Biochemist: The target is a ubiquitin-like protease family profile domain-containing protein from Trichonephila.

Target sequence: MQMFTVLSQEKATSPYFQGVYSRDTLPSLQENMCAIVNSDDSSQPGTHWLALFVNDKRELEFYDSFGQPPVFYNISTTIYLDVLWNSKVFQSPTSNVCGQYCIYFLFKRCQGYSMHYILNQLYINDFQMYQFVKKRYGVRFVFRK

Starting minibinder sequence: MALPEEIKEALRRLISNHKDEDGIVRLTFTDEDLELLSGVSPEDLAEFMKQGFTSEERERARR

Backbone model:
Amino acid sequence: MQMFTVLSQEKATSPYFQGVYSRDTLPSLQENMCAIVNSDDSSQPGTHWLALFVNDKRELEFYDSFGQPPVFYNISTTIYLDVLWNSKVFQSPTSNVCGQYCIYFLFKRCQGYSMHYILNQLYINDFQMYQFVKKRYGVRFVFRK
Amino acid sequence: MALPEEIKEALRRLISNHKDEDGIVRLTFTDEDLELLSGVSPEDLAEFMKQGFTSEERERARR
Repeated sequence: MQMFTVLSQEKATSPYFQGVYSRDTLPSLQENMCAIVNSDDSSQPGTHWLALFVNDKRELEFYDSFGQPPVFYNISTTIYLDVLWNSKVFQSPTSNVCGQYCIYFLFKRCQGYSMHYILNQLYINDFQMYQFVKKRYGVRFVFRK
Repeated sequence: MALPEEIKEALRRLISNHKDEDGIVRLTFTDEDLELLSGVSPEDLAEFMKQGFTSEERERARR
């Protein structure tokens, strides 16, 4: 799993990163934990990657490059009193870079940048997300488990 | 199966009270809400909430 390797070896994310999961295997996250989750169950090939970060107030921050809420993917958030997600759409429907968006989000978030700051940067687009991951990690991502 | 009315009413309240600030939506549950929802399947919950969020969220996103 290339995404697991990147986030486990990246110094900014490794203290917080719990792993890459399918929808049905996602564990409970505590304060200052983060994870990657696929929109599919473990029995399916996996189609879309999403990022989760639980902040120091135990609020769930759910990041989706397509701007959908967790319920859109049938992802349960009922263990958190506060759930935040981005409503802004970043990724073109024709591109295949959702993993890169997730890595970028967690990279910045685990360094202490707020969700608000990250989401409102002017440079968030498909090309920049692809280039960020390629330049920093030299990897390509595929939608497979 | 149809969701119980008590659960539907809780979900309608949560949807109507959500906040969207600068592209970040916040949904805040009470402890009572989480207890009511603990036995609801993710699929049933998601179906009901998608209907409540879809038109409002998509219109805001297009701005």

Structural biologist: Every structure and outcome here is computed, and none is measured in an experiment.

Biochemist: Are the replacements D31R, L45V and T54A predicted to make this binder stickier to the target?

Structural biologist: Yes, stickier, so this variant becomes the current lead. The contacts don't explain why. Binder Arg31 only grazes target Leu81, as the aspartate does. Val45 gives up the leucine's faint touch on target Thr78, and position 54 has no lasting target contact either way.

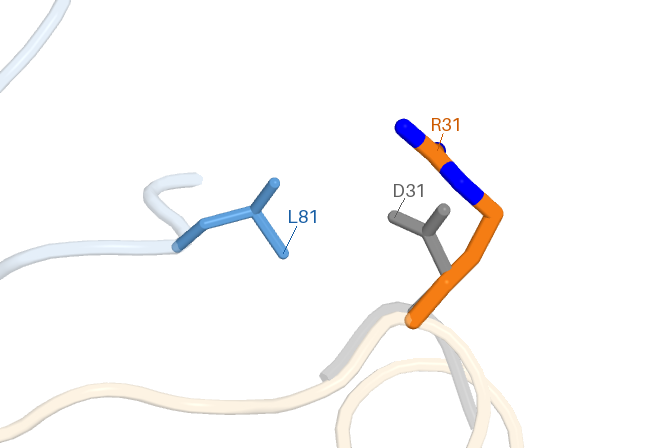
D31R beside target Leu81, with the old side chain gray, the new one orange and target residues blue. In every panel, a dashed line is a polar contact in that particular model; the description keeps to bonds found in a majority of the models.

Biochemist: Would swapping the current lead for the V25W, T30G, F53M variant improve our hit?

Structural biologist: No, a predicted setback. In the binder's second strand, Trp25 keeps the backbone hydrogen bond and packing with target Trp85 and also reaches Ser87, while binder Asp20 loses its hydrogen bond to that serine. The bulky ring may crowd the spot. However, binder residues 29 and 30 also leave target Leu81, and Met53 takes over the phenylalanine's contact with Trp85, so the cause is uncertain.

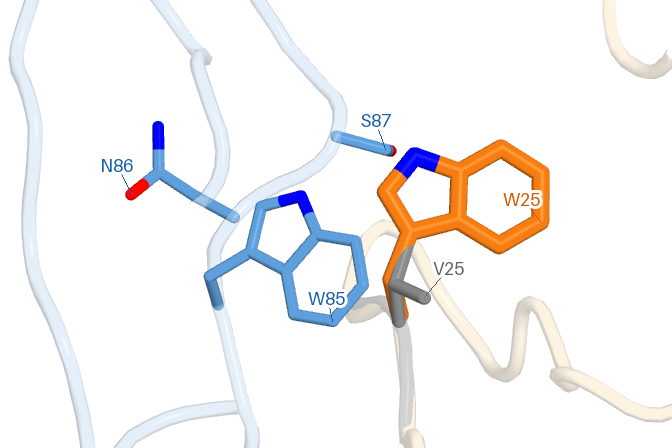
V25W with target Trp85, Asn86 and Ser87.

Biochemist: Do T28S and A46I weaken or strengthen the modelled grip?

Structural biologist: They strengthen it, and both carry forward. Binder Ser28 preserves the threonine's hydrogen bond to target Asp82. In the binder's third helix, Ala46 meets only target Asn74, whereas Ile46 also reaches Val71 and Ser76. The larger hydrophobic side chain plausibly fills spare room, though the replacements aren't tested separately. Binder Lys50 meanwhile loses contact with target Phe72.

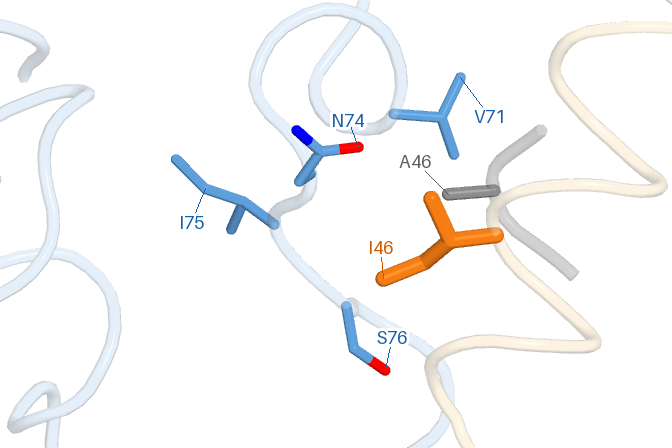
A46I with target Val71, Asn74, Ile75 and Ser76.

Biochemist: Do R26A and I46F give better predicted affinity than the current lead has?

Structural biologist: No, poorer. Arg26, in the binder's second strand, forms salt bridges with target Glu59 and Asp82 and lies against Leu84. Alanine merely brushes Val83 and Leu84. Binder Phe46 trades target Val71 for Ile75. Losing a positive charge beside acidic residues seems the likelier cost, and new contacts from binder Asp22 to target Asn120 and binder Lys50 to target Phe72 don't compensate.

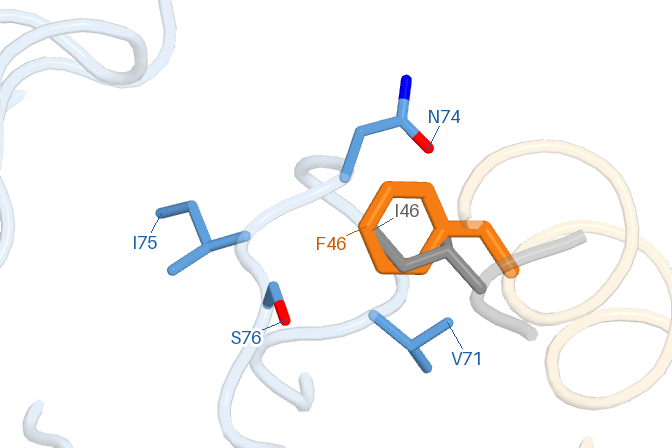
I46F with target Val71, Asn74, Ile75 and Ser76.

Biochemist: Is the binder expected to be stickier with L27H, F29W and F53Y?

Structural biologist: No, less sticky. Binder His27 retains the backbone hydrogen bond to target Val83 but loses the leucine's packing on Trp85. Binder residue 53 also leaves Trp85, moving to Val71 as a tyrosine, while Trp29 keeps the phenylalanine's contacts with target Leu81. I suspect the more polar side chains cover Trp85's ring poorly.

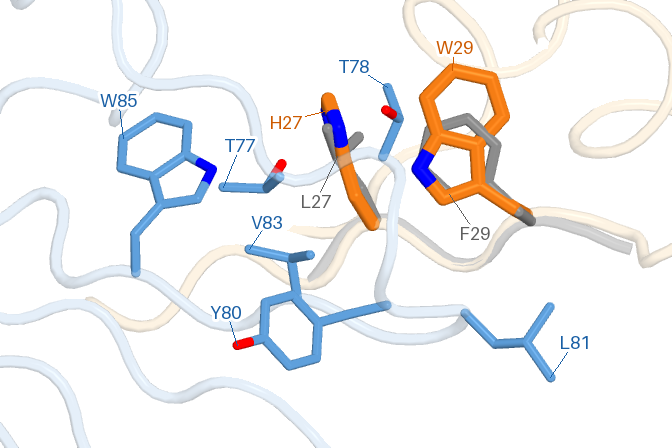
L27H and F29W with target Thr77, Thr78, Tyr80, Leu81, Val83 and Trp85.

Biochemist: Would moving to the L11I, L14A, R26K variant improve our hit?

Structural biologist: Yes, a predicted improvement, and it becomes the current lead. Binder Lys26 keeps the salt bridge to target Glu59 and the packing on Leu84, but rests against Asp82 without the arginine's salt bridge. Binder Phe29 stops packing on target Leu81. Positions 11 and 14, in the binder's first helix, make no stable target contact before or after, so the interface offers no clear explanation.

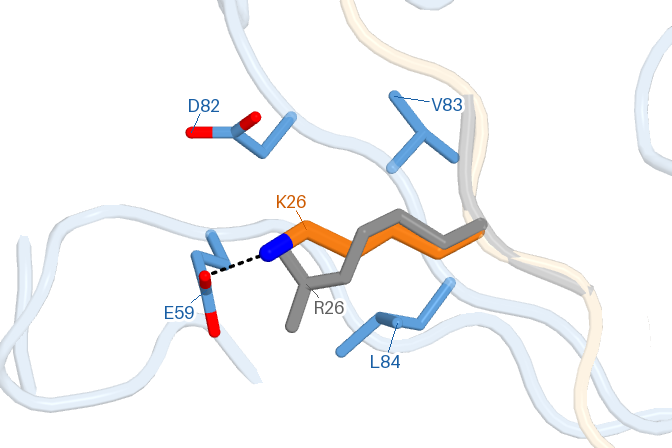
R26K with target Glu59, Asp82, Val83 and Leu84.

Biochemist: What do L27K and R31V do to the modelled grip?

Structural biologist: They weaken it greatly. In the current lead, binder Leu27 pairs with target Val83 and lies on Trp85, and binder Arg31 now rests on target Leu81. The variant can't be placed reliably, so its contacts are unknown. Burying a charge in the leucine's hydrophobic spot would be costly, though R31V may contribute.

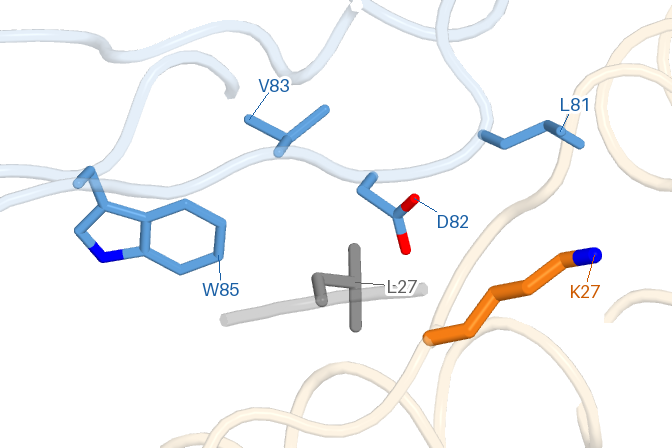
L27K, with the variant superimposed on the earlier design's pose, beside target Leu81, Asp82, Val83 and Trp85.

Biochemist: Do D20S, L34F and I46V bring better computed affinity?

Structural biologist: No, about equal, so the current lead stays. Binder Ser20 lacks the aspartate's hydrogen bond to target Ser87. In the binder's second helix, Phe34 exchanges target Thr78 for Ile79 while keeping Tyr80 and Leu81, and binder Val45 picks up Thr78. Val46 has the same partners as the isoleucine. Either these changes matter little or their effects cancel.

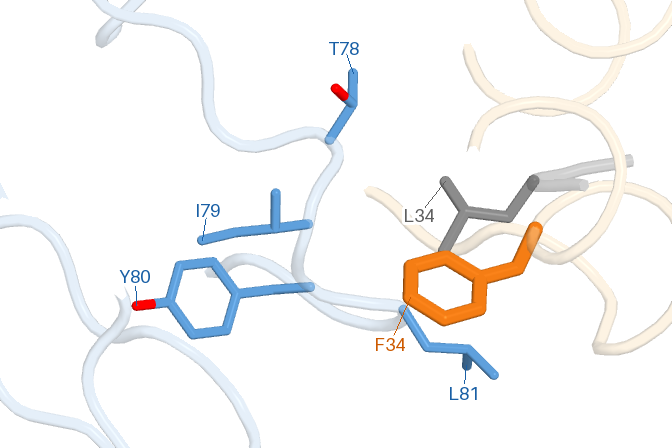
L34F with target Thr78, Ile79, Tyr80 and Leu81.

Biochemist: Are D22E and K50N predicted to make it stickier?

Structural biologist: No, about equally sticky, and neither is kept. Glu22, in a binder loop, hydrogen-bonds to and packs against target His116, just as the aspartate does. Binder Asn50 still lies against target Val71, but bonds to its backbone, where the lysine bonds to Asn74. Binder Phe53 also reaches Val71. Similar interactions seem to substitute for one another.

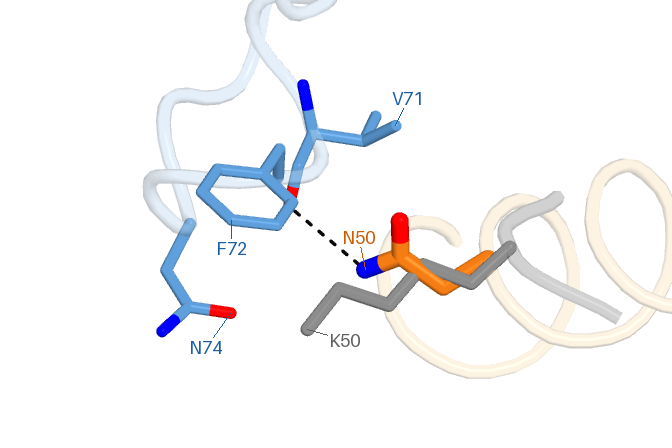
K50N with target Val71, Phe72 and Asn74.

Biochemist: Would the K26R, P42E variant be an improvement on the current lead?

Structural biologist: No, it's predicted to be a lateral change and isn't adopted. Binder Arg26 restores the salt bridge to target Asp82 alongside that to Glu59, and binder Glu42 presses on target Ser76, which the proline only skims. Either positive residue appears to serve at 26, which cautions against crediting lysine for the earlier gain.

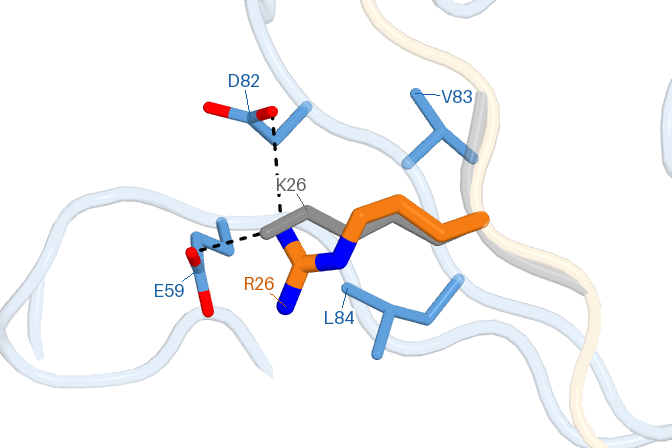
K26R with target Glu59, Asp82, Val83 and Leu84.

Biochemist: Is the predicted grip weaker or stronger with D20P, S28K and L34I?

Structural biologist: Much weaker. Binder Pro20 loses the hydrogen bond to target Ser87. Binder Lys28 leans on target Asp82 without the serine's hydrogen bond, and forms no salt bridge despite the opposite charges. Binder Ile34 keeps target Leu81 but loses Thr78 and Tyr80, while target Val71 passes from binder Ile46 to Phe53. Proline may also distort the binder's first strand, so no single cause stands out.

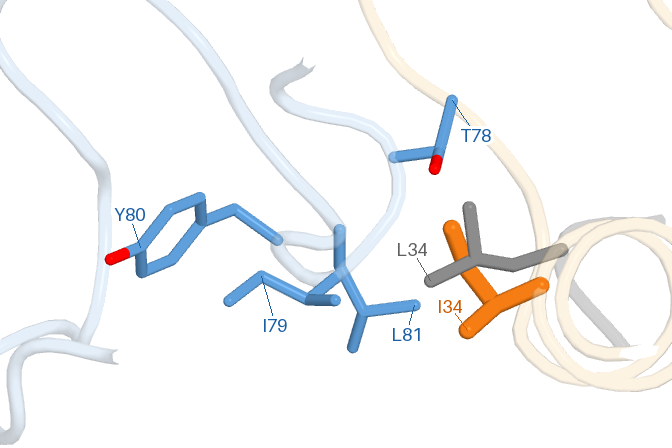
L34I with target Thr78, Ile79, Tyr80 and Leu81.

Biochemist: Does the computed affinity improve with K26S, L27A and F53G?

Structural biologist: No, it's far poorer. Binder Ser26 loses the salt bridge to target Glu59. Ala27 keeps its backbone bond to target Val83 and still meets Trp85, but with a much smaller side chain. Gly53 leaves the target altogether, and glycine tends to destabilize helices. Binder His18 gains contact with Trp85, while binder Leu37 leaves target Thr78. Lost charge and lost hydrophobic bulk probably both matter.

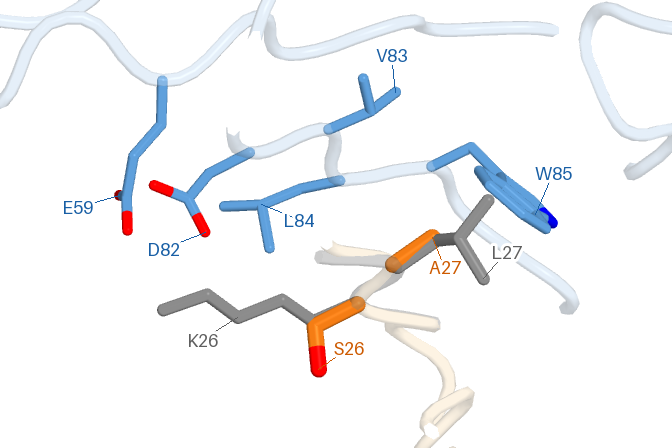
L27A and K26S with target Glu59, Asp82, Val83, Leu84 and Trp85.

Biochemist: Does H18M make the binder stickier in the predictions?

Structural biologist: Yes, stickier, and it joins the current lead. As the only replacement, it earns the credit. His18, in a binder loop, has no persistent target contact, whereas Met18 settles on target Trp85. A flexible, nonpolar side chain suits an aromatic face, which probably explains the gain. Binder Phe53 also adds target Pro69 and Val71, although binder Leu37 loses target Thr78.

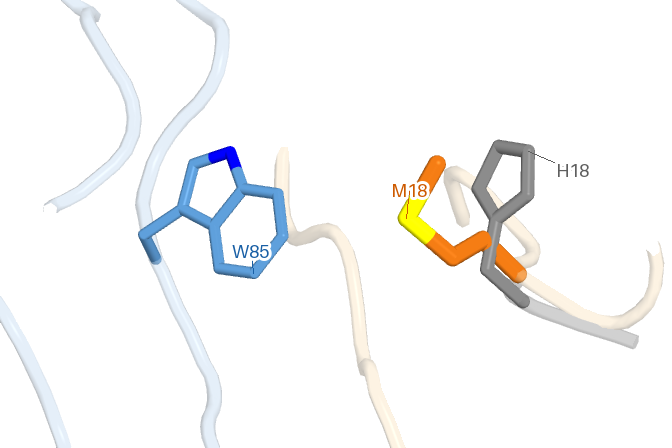
H18M with target Trp85.

Biochemist: Would swapping in E21K, G39K and P42E improve our hit?

Structural biologist: No, the prediction is a lateral change, so the current lead stands. Binder positions 21 and 39 stay clear of the target before and after. Binder Glu42 brushes target Ser76 and Thr78, little more than the proline's light touch on Ser76. These charges apparently find no partners.

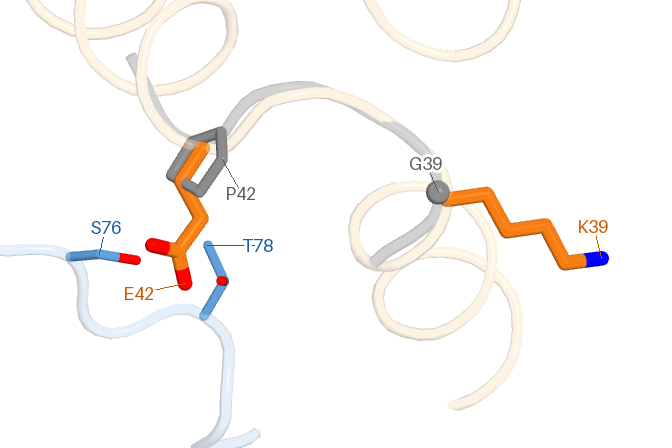
P42E and G39K with target Ser76 and Thr78.

Biochemist: Do S28D and I46V loosen or tighten the modelled grip?

Structural biologist: They loosen it sharply. Binder Asp28 gives up the serine's hydrogen bond and puts a negative charge beside target Asp82. Binder Val46 keeps the isoleucine's contacts with target Asn74 and Ser76, and also appears in an earlier, neutral trial. That points to S28D, probably through repulsion as well as the lost bond.

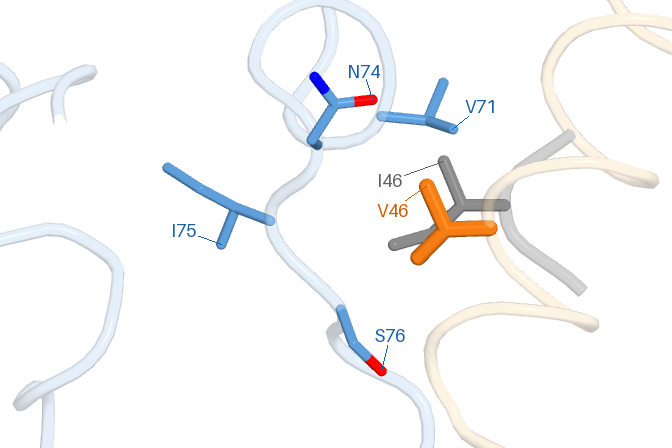
I46V with target Val71, Asn74, Ile75 and Ser76.

Biochemist: Does F53V give better predicted affinity than the current lead has?

Structural biologist: No, about equal, and the phenylalanine stays. Binder Val53 keeps target Pro69 but loses Val71 and Trp85, while binder Leu37 regains target Thr78. A large ring at 53 is thus dispensable here, perhaps because binder Met18, Val25 and Leu27 already cover Trp85.

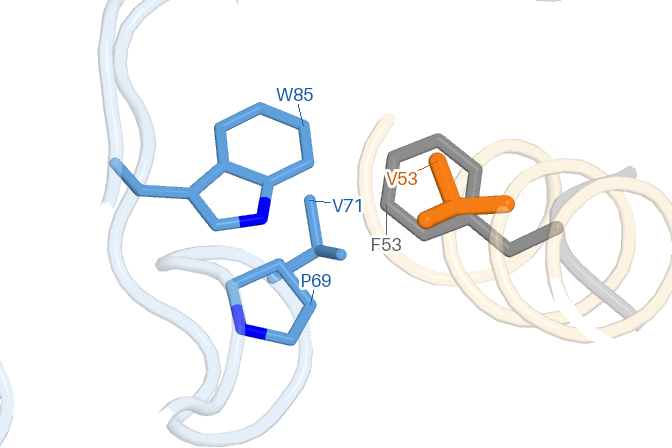
F53V with target Pro69, Val71 and Trp85.

Biochemist: Are K26Q and L27A expected to make it stickier?

Structural biologist: No, far less sticky. Binder Gln26 hydrogen-bonds to target Asp82 and stays on Leu84, but loses the salt bridge to Glu59. Binder Ala27 retains the leucine's partners, target Val83 and Trp85, with less surface to offer, and binder Leu37 returns to target Thr78. Position 53 is unchanged, so altering 26 and 27 together suffices for a large loss, though their shares remain unknown.

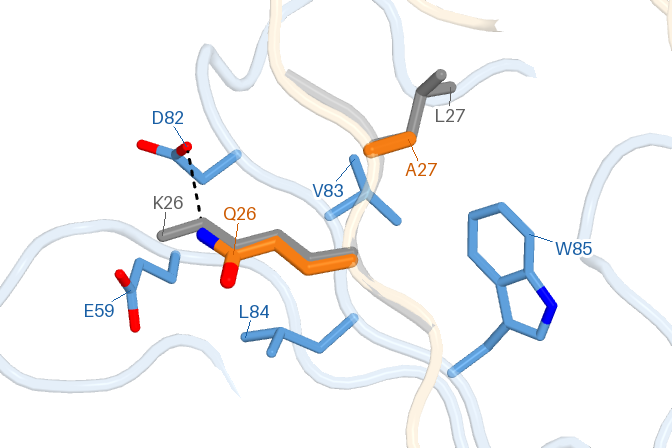
K26Q and L27A with target Glu59, Asp82, Val83, Leu84 and Trp85.

Biochemist: Which design comes out best overall?

Structural biologist: The one completed by H18M, which also carries L11I, L14A, R26K, T28S, D31R, L45V, A46I and T54A. It is predicted to bind far better than the starting design, with a confidently modelled interface.

Its sequence: MALPEEIKEAIRRAISNMKDEDGIVKLSFTREDLELLSGVSPEDVIEFMKQGFASEERERARR

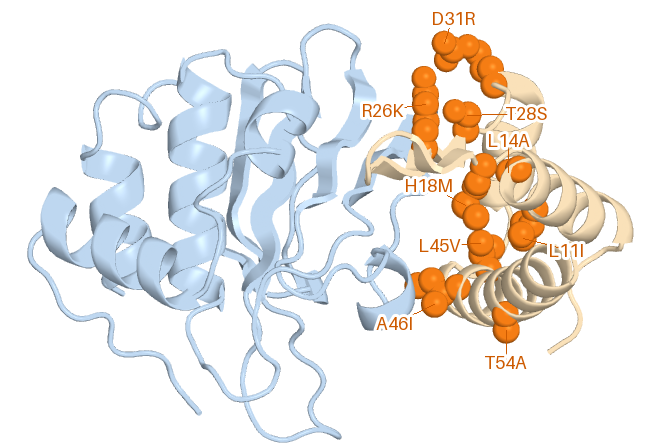
The whole final complex, with the target pale blue, the binder pale orange and side chains that differ from the start as orange spheres.

Biochemist: What does this target want from a binder?

Structural biologist: The predictions favor strand pairing, with the backbones of binder Gly23, Val25, Leu27 and Phe29 bonded to target Ser87, Trp85, Val83 and Leu81, respectively. They favor nonpolar cover for target Trp85 from binder Met18, Val25 and Leu27, with the methionine the clearest single gain. They also favor lysine or arginine at binder position 26, facing target Glu59, and a small hydroxyl side chain at 28, bonded to target Asp82.

Around that core, binder Ile24 lies against target Leu84, Met115, His116 and Leu119, though it is never varied. Either acidic residue suits binder position 22 beside target His116. Leucine or phenylalanine appears to fit at binder 34, against target Tyr80 and Leu81, isoleucine or valine at 46, against target Asn74 and Ser76, and phenylalanine or valine at 53, against target Pro69.

The predictions argue against an uncharged residue at binder position 26, a polar or tiny one at 27, either charge at 28, and possibly tryptophan at 25 or proline at 20. All those warnings come from combined replacements, so each remains an inference.